The target is an endonuclease from Paracoccaceae: MTGLAAEDSVARHYARKGRVIEARRWRGPGGEIDMILREGARLVFVEVKASRSFDAAICRLTRRQIDRICRSAEAYCGAAPDGLLTEMRFDLALVDARGAVRVIENAFDAG

The starting nanobody, numbered sequentially along its chain: EVQLVESGGGLVQAGGSLRLSCVASGITFSNYIMAWYRQPPGNERDWVATIFKSGAEYADSVKGRFTVSRDNAKNTLYLQMNSLEPEDTATYYCWDITDDIWGQGTLVTVSS

Every structure and outcome here is computed, with effects judged at a predicted interface rather than measured.

Q: With the starting nanobody as the template, what comes of aspartate in place of Thr98 and tryptophan in place of Asp99, in CDR3?

A: Predicted binding barely changes, so the template stays. The pose shifts, and Asp98 takes over the salt bridge to target Arg63 while Trp99 finds no lasting partner. Moving the charge may compensate for losing Asp99.

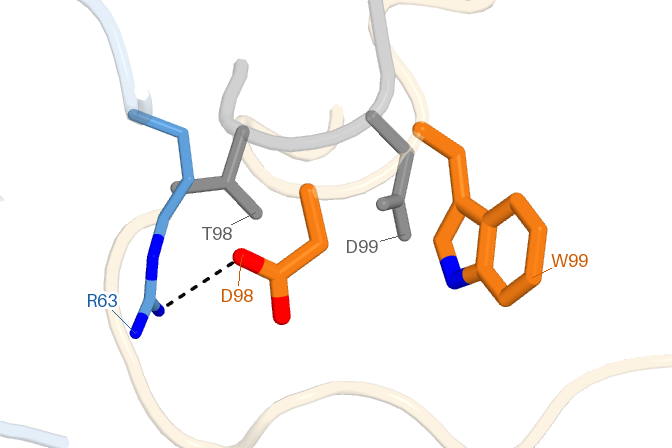
Asp98 and Trp99 (orange) near target Arg63 (blue), with the old side chains (gray) laid onto the new pose. Each close-up shows one of several predicted models, with close polar atoms joined by dashes; the discussion ignores those that don't recur across predictions.

Q: What about asparagine in place of Ser54 in CDR2, with serine in place of Asp96 in CDR3?

A: The modelled interaction gets weaker, and neither swap is kept. Asn54 still touches target Asn106 but loses serine's hydrogen bonds to it. That is the likelier cause, since position 96 has no steady contact either way.

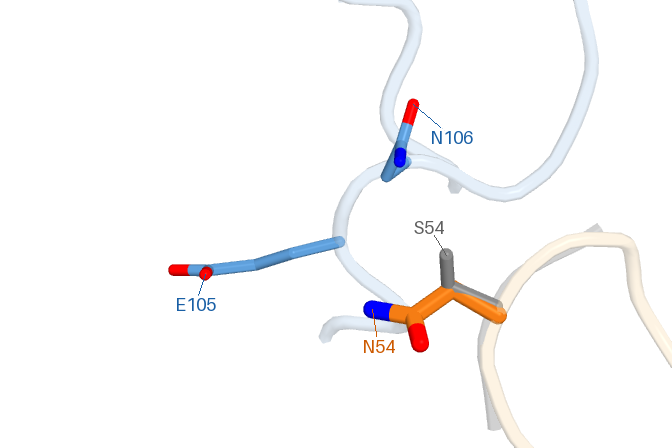
Asparagine in place of Ser54, beside target Glu105 and Asn106.

Q: Suppose tryptophan goes in place of both Glu57, in CDR2, and Asp96?

A: This is expected to reduce affinity sharply, so the template stands. Glu57 formed a salt bridge with target Arg102 and touched Ile104. The mutant cannot be placed reliably, leaving the cause unclear.

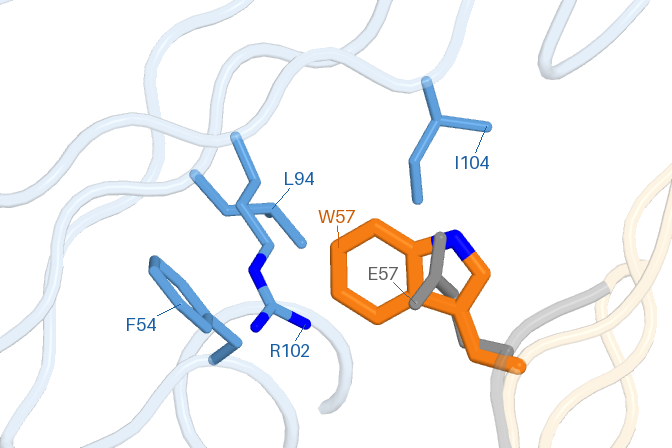
Tryptophan in place of Glu57, with target Phe54, Leu94, Arg102 and Ile104.

Q: How does CDR2 take tyrosine in place of Phe52 and glycine in place of Ser54?

A: The pair is predicted to impair binding severely and is dropped. No dependable pose emerges. A hydroxyl may sit poorly where Phe52 meets the target's nonpolar Ile58, Ile104 and Ala107, or glycine may loosen the loop.

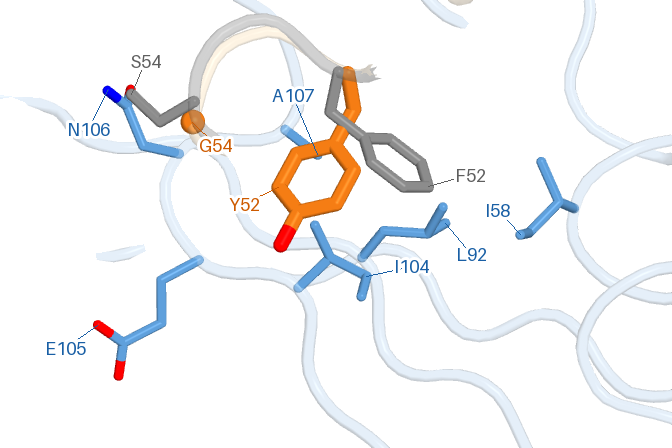
Tyr52 and Gly54 laid onto the earlier pose, near target Ile58, Ile104, Asn106 and Ala107.

Q: And asparagine in place of Lys53, between those two positions?

A: The modelled interaction gets much weaker, and lysine stays. Lys53 lay against target Asn106, Phe108 and Asp109, its backbone hydrogen-bonded to Ala107. The mutant's pose is uncertain, but asparagine plausibly lacks the reach and positive charge that suit this loop.

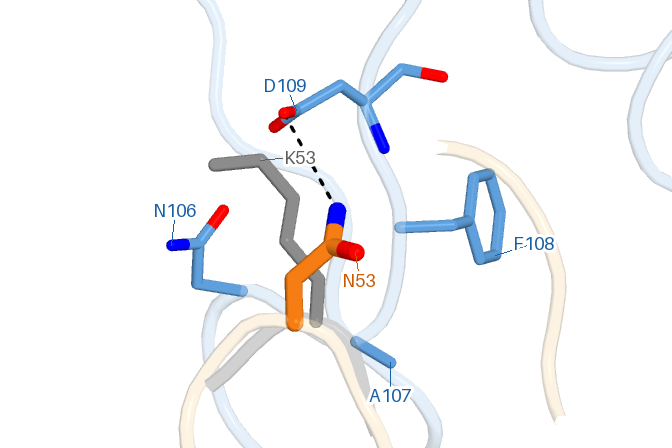
Asparagine in place of Lys53, beside target Asn106 through Asp109.

Q: What does isoleucine do in place of Glu57?

A: It is expected to enhance affinity greatly, and this mutant becomes the template. The salt bridge to target Arg102 gives way to packing against that residue and Ile58. Covering this largely nonpolar patch appears to be worth more than pairing charges.

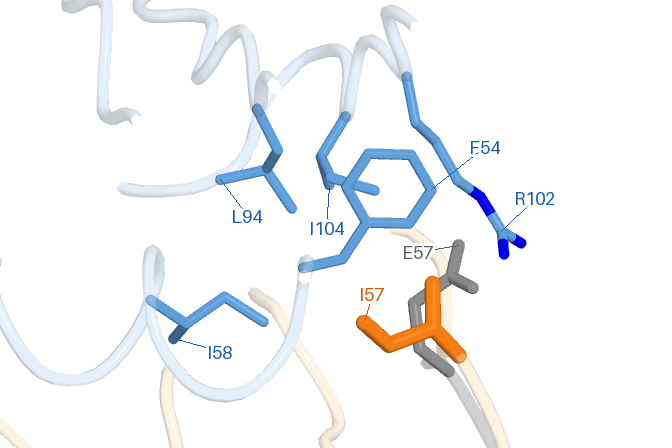
Isoleucine in place of Glu57, with target Phe54, Ile58, Arg102 and Ile104.

Q: In CDR1, what follows from arginine in place of Phe29 and lysine in place of Ser30?

A: Binding is predicted to improve, and both swaps join the template. Phe29 had no steady partner, whereas Arg29 forms a salt bridge with target Asp67 and rests against Arg63 despite their like charges. Lys30 makes no lasting contact, though neither swap is tested alone.

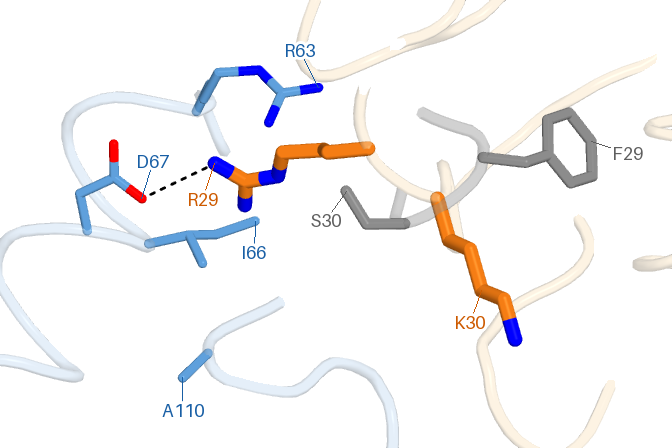
Arg29 and Lys30 near target Arg63, Ile66 and Asp67, with the old binder laid onto the new pose.

Q: What happens with valine in place of Ile97, in CDR3?

A: Expected affinity is about the same, and isoleucine stays. Both branched, nonpolar side chains reach target Ile58, so the extra carbon seems dispensable.

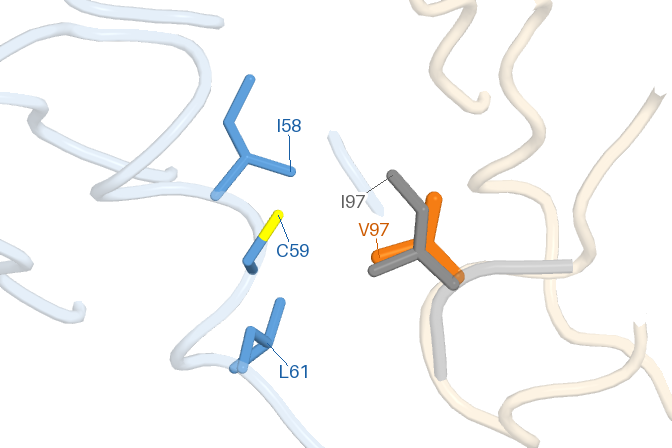
Valine in place of Ile97, near target Ile58, Cys59 and Leu61.

Q: How about leucine in place of both Asn31 and Tyr32, valine in place of Ile33, and aspartate in place of Ser54?

A: The modelled interaction gets stronger, and all four enter the template. In CDR1, position 32 moves from target Asp109 to Arg63 and Ile66, while the binder's Lys30 gains a salt bridge to Asp109. Val33 gives up packing against target Phe108 and, like Leu31, only grazes the surface. Asp54 preserves the hydrogen bonds to target Asn106. A better-seated CDR1 may explain the gain, but no single swap can claim it.

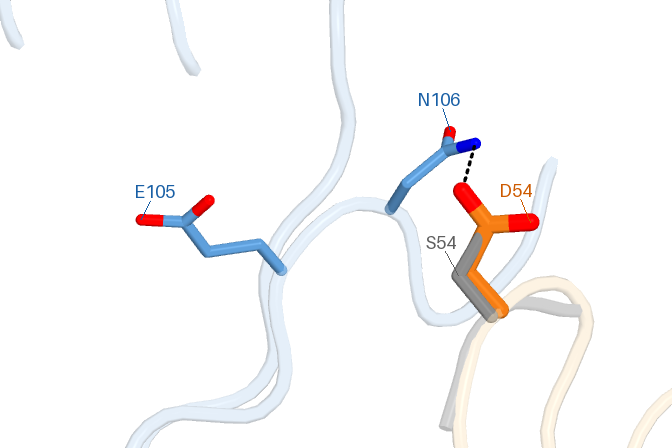
Aspartate in place of Ser54, beside target Glu105 and Asn106.

Q: Now take isoleucine in place of Arg29, leucine in place of Val33, aspartate in place of Ile97 and valine in place of Thr98. What results?

A: Predicted affinity falls steeply, and the template holds. With no trustworthy pose, we can only suspect the loss of Arg29's salt bridge to target Asp67, or the new charge beside target Ile58.

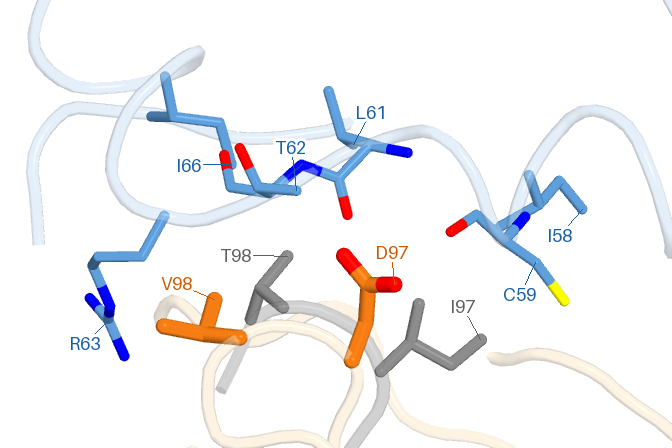
Val98 and Asp97 laid onto the earlier pose, near target Ile58, Leu61, Thr62 and Arg63.

Q: What does aspartate in place of Ile97 do alone?

A: It is predicted to impair binding greatly and is discarded. Asp97 leaves target Ile58 and merely brushes Arg63 and Ile66. The binder's Trp95 also loses target Cys59, and its Thr98 loses Leu61 and Thr62. The cost of burying a charge probably unsettles the loop.

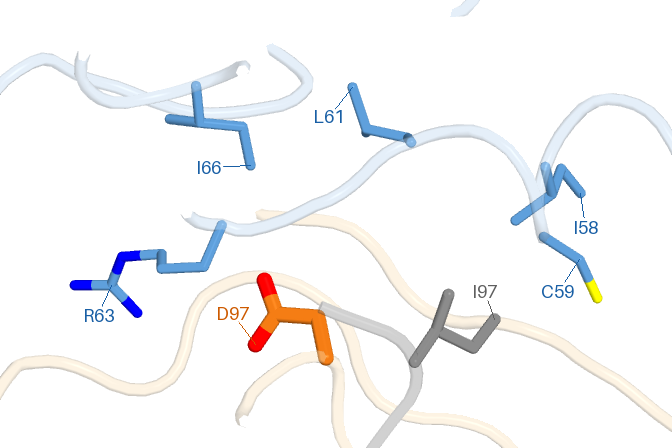
Aspartate in place of Ile97, with target Ile58, Cys59, Arg63 and Ile66.

Q: And valine in place of Thr98 alone?

A: Modelled binding holds about level, so threonine remains. The similarly shaped valine keeps the backbone hydrogen bond to target Arg63 and the contacts with Leu61 and Thr62, adding packing against Arg63 and Ile66. The hydroxyl appears unnecessary.

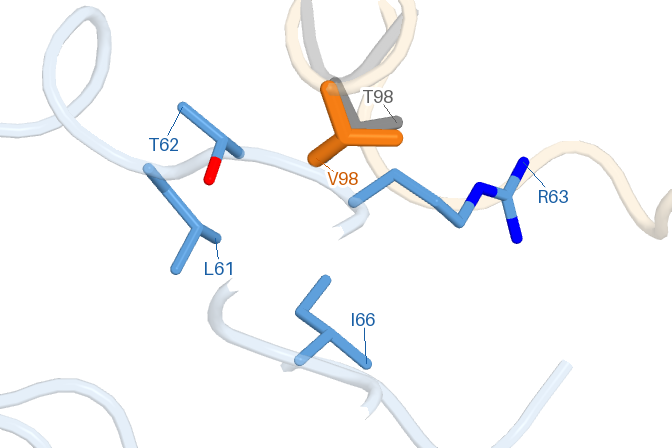
Valine in place of Thr98, near target Leu61, Thr62, Arg63 and Ile66.

Q: What of serine in place of Arg29, with glutamate in place of Ile57?

A: Together they are expected to reduce affinity greatly, and neither is kept. Ser29 loses target Arg63 and Asp67. Glu57 regains its salt bridge to target Arg102, but both it and the binder's Ile97 lose target Ile58. This fits the earlier preference for a nonpolar residue at 57, though both swaps may contribute.

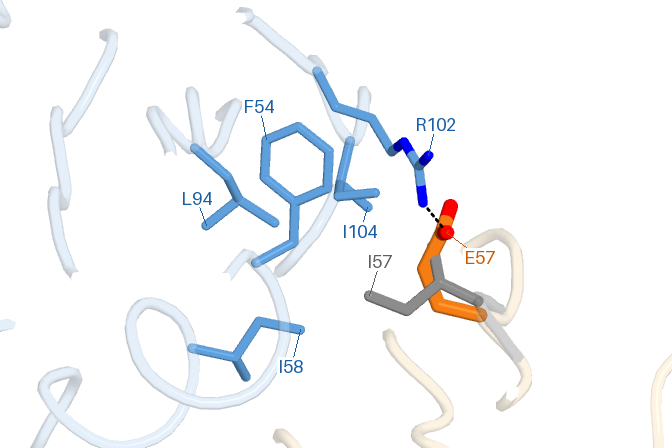
Glutamate in place of Ile57, with target Ile58, Arg102 and Ile104.

Q: How does valine in place of Ile97 fare on the present template?

A: Predicted binding is essentially unchanged, as is the template. Valine again holds the contact with target Ile58, and the binder's Thr98 picks up target Ile66 without evident benefit.

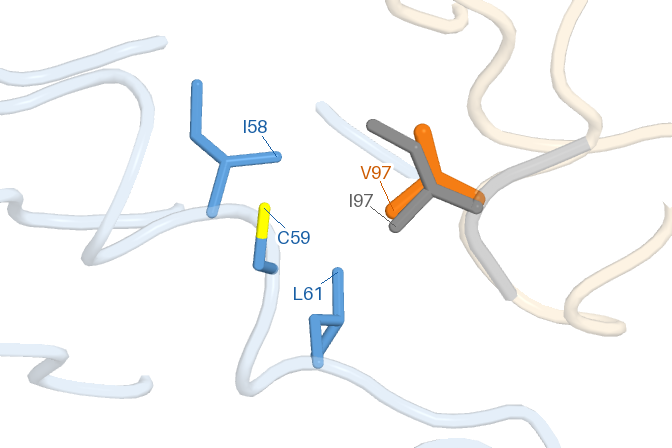
Valine in place of Ile97, beside target Ile58, Cys59 and Leu61.

Q: Suppose proline goes in place of Leu32, and glycine in place of Asp54?

A: The modelled interaction gets far weaker, so both are set aside. Pro32 loses target Arg63 and Ile66, and the binder's Lys30 loses its hold on Arg63, Asp109 and Gly111. Gly54 retains only the backbone hydrogen bond to target Asn106. Proline may distort CDR1 while glycine strips contact from CDR2, but their shares cannot be separated.

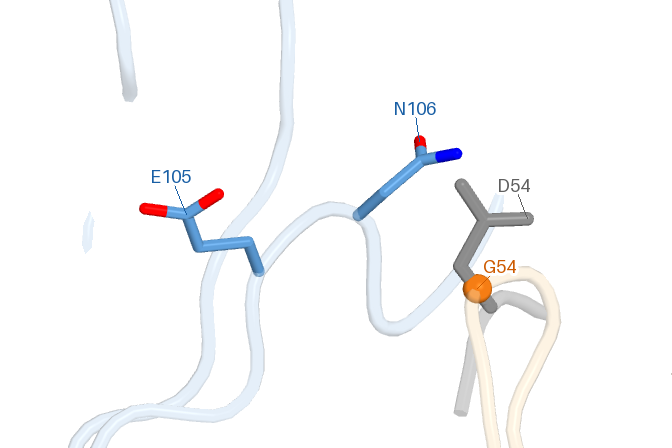
Glycine in place of Asp54, beside target Glu105 and Asn106.

Q: Consider lysine in place of Arg29, methionine in place of Ile57, valine in place of Thr98 and asparagine in place of Asp100. What happens?

A: Expected affinity hardly moves, and the template is retained. Lys29 lacks the salt bridge to target Asp67, while Met57 extends its packing to target Phe54, Leu94 and Ile104. Val98 keeps its backbone bond, and position 100 stays unengaged. Gains and losses may cancel.

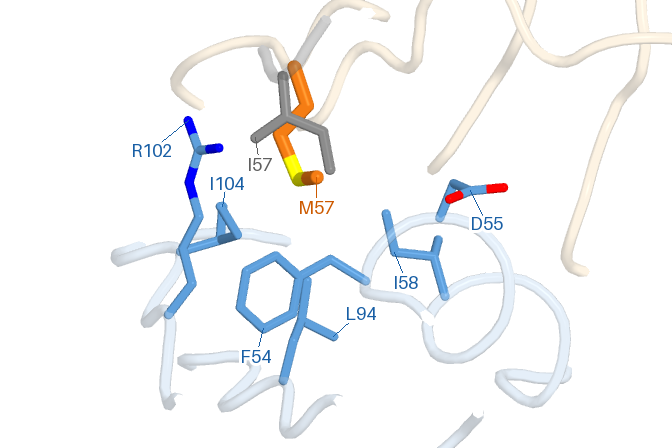
Methionine in place of Ile57, with target Phe54, Ile58, Leu94, Arg102 and Ile104.

Q: What about arginine in place of Phe52, glutamate in place of Lys53, leucine in place of Ile57 and threonine in place of Ile97?

A: This mutant is predicted to impair binding severely and is not adopted. Its pose is unresolved. Plausibly, Arg52 brings charge into a nonpolar patch, while Glu53 repels target Asp109, which Lys53 paired with.

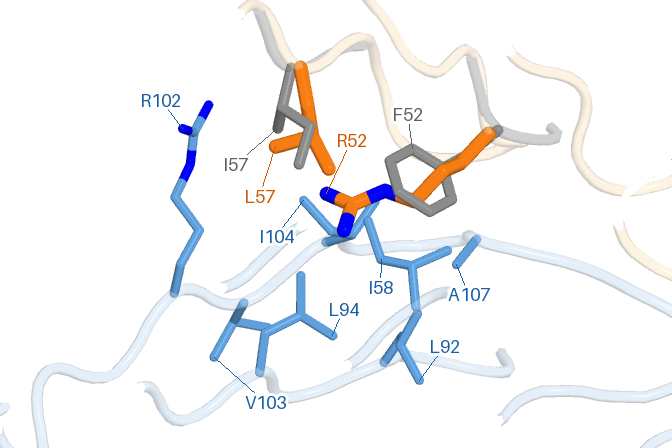
Arg52 and Leu57 laid onto the earlier pose, near target Ile58, Leu92, Arg102 and Ile104.

The best design carries Arg29, Lys30, Leu31, Leu32, Val33, Asp54 and Ile57, and is predicted to bind far better than the start: EVQLVESGGGLVQAGGSLRLSCVASGITRKLLVMAWYRQPPGNERDWVATIFKDGAIYADSVKGRFTVSRDNAKNTLYLQMNSLEPEDTATYYCWDITDDIWGQGTLVTVSS

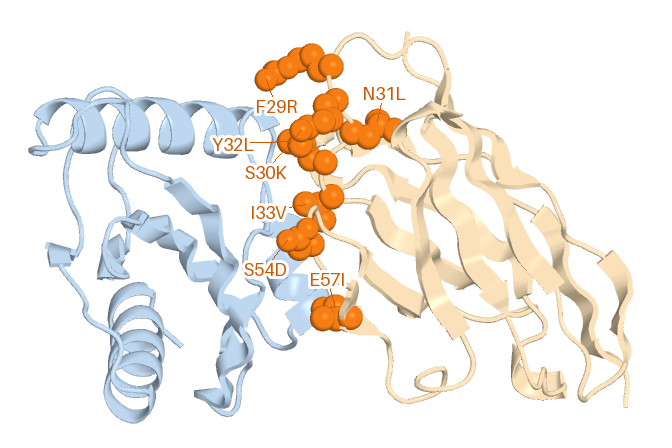
The final complex, with the target pale blue, the binder pale orange and the changed side chains as orange spheres.

The predictions favor a binder that covers target Ile58 and its surroundings with nonpolar side chains: phenylalanine at 52, isoleucine or perhaps methionine at 57, and isoleucine or valine at 97. The clearest single gain comes at 57, even at the price of a salt bridge.

Around that core, they favor complementary charges, with the binder's Arg29 facing target Asp67, its Lys30 and Lys53 facing Asp109, and its Asp99 facing Arg63. Leucine at 32 adds packing against target Arg63 and Ile66. Serine or aspartate at 54 maintains hydrogen bonds to target Asn106, and threonine or valine at 98 preserves the backbone bond to target Arg63.

They disfavor acidic residues at 57 or 97 and asparagine at 53. On the less certain evidence of combined swaps, they also argue against replacing Phe52, and against proline at 32, glycine or asparagine at 54, and tryptophan at 57.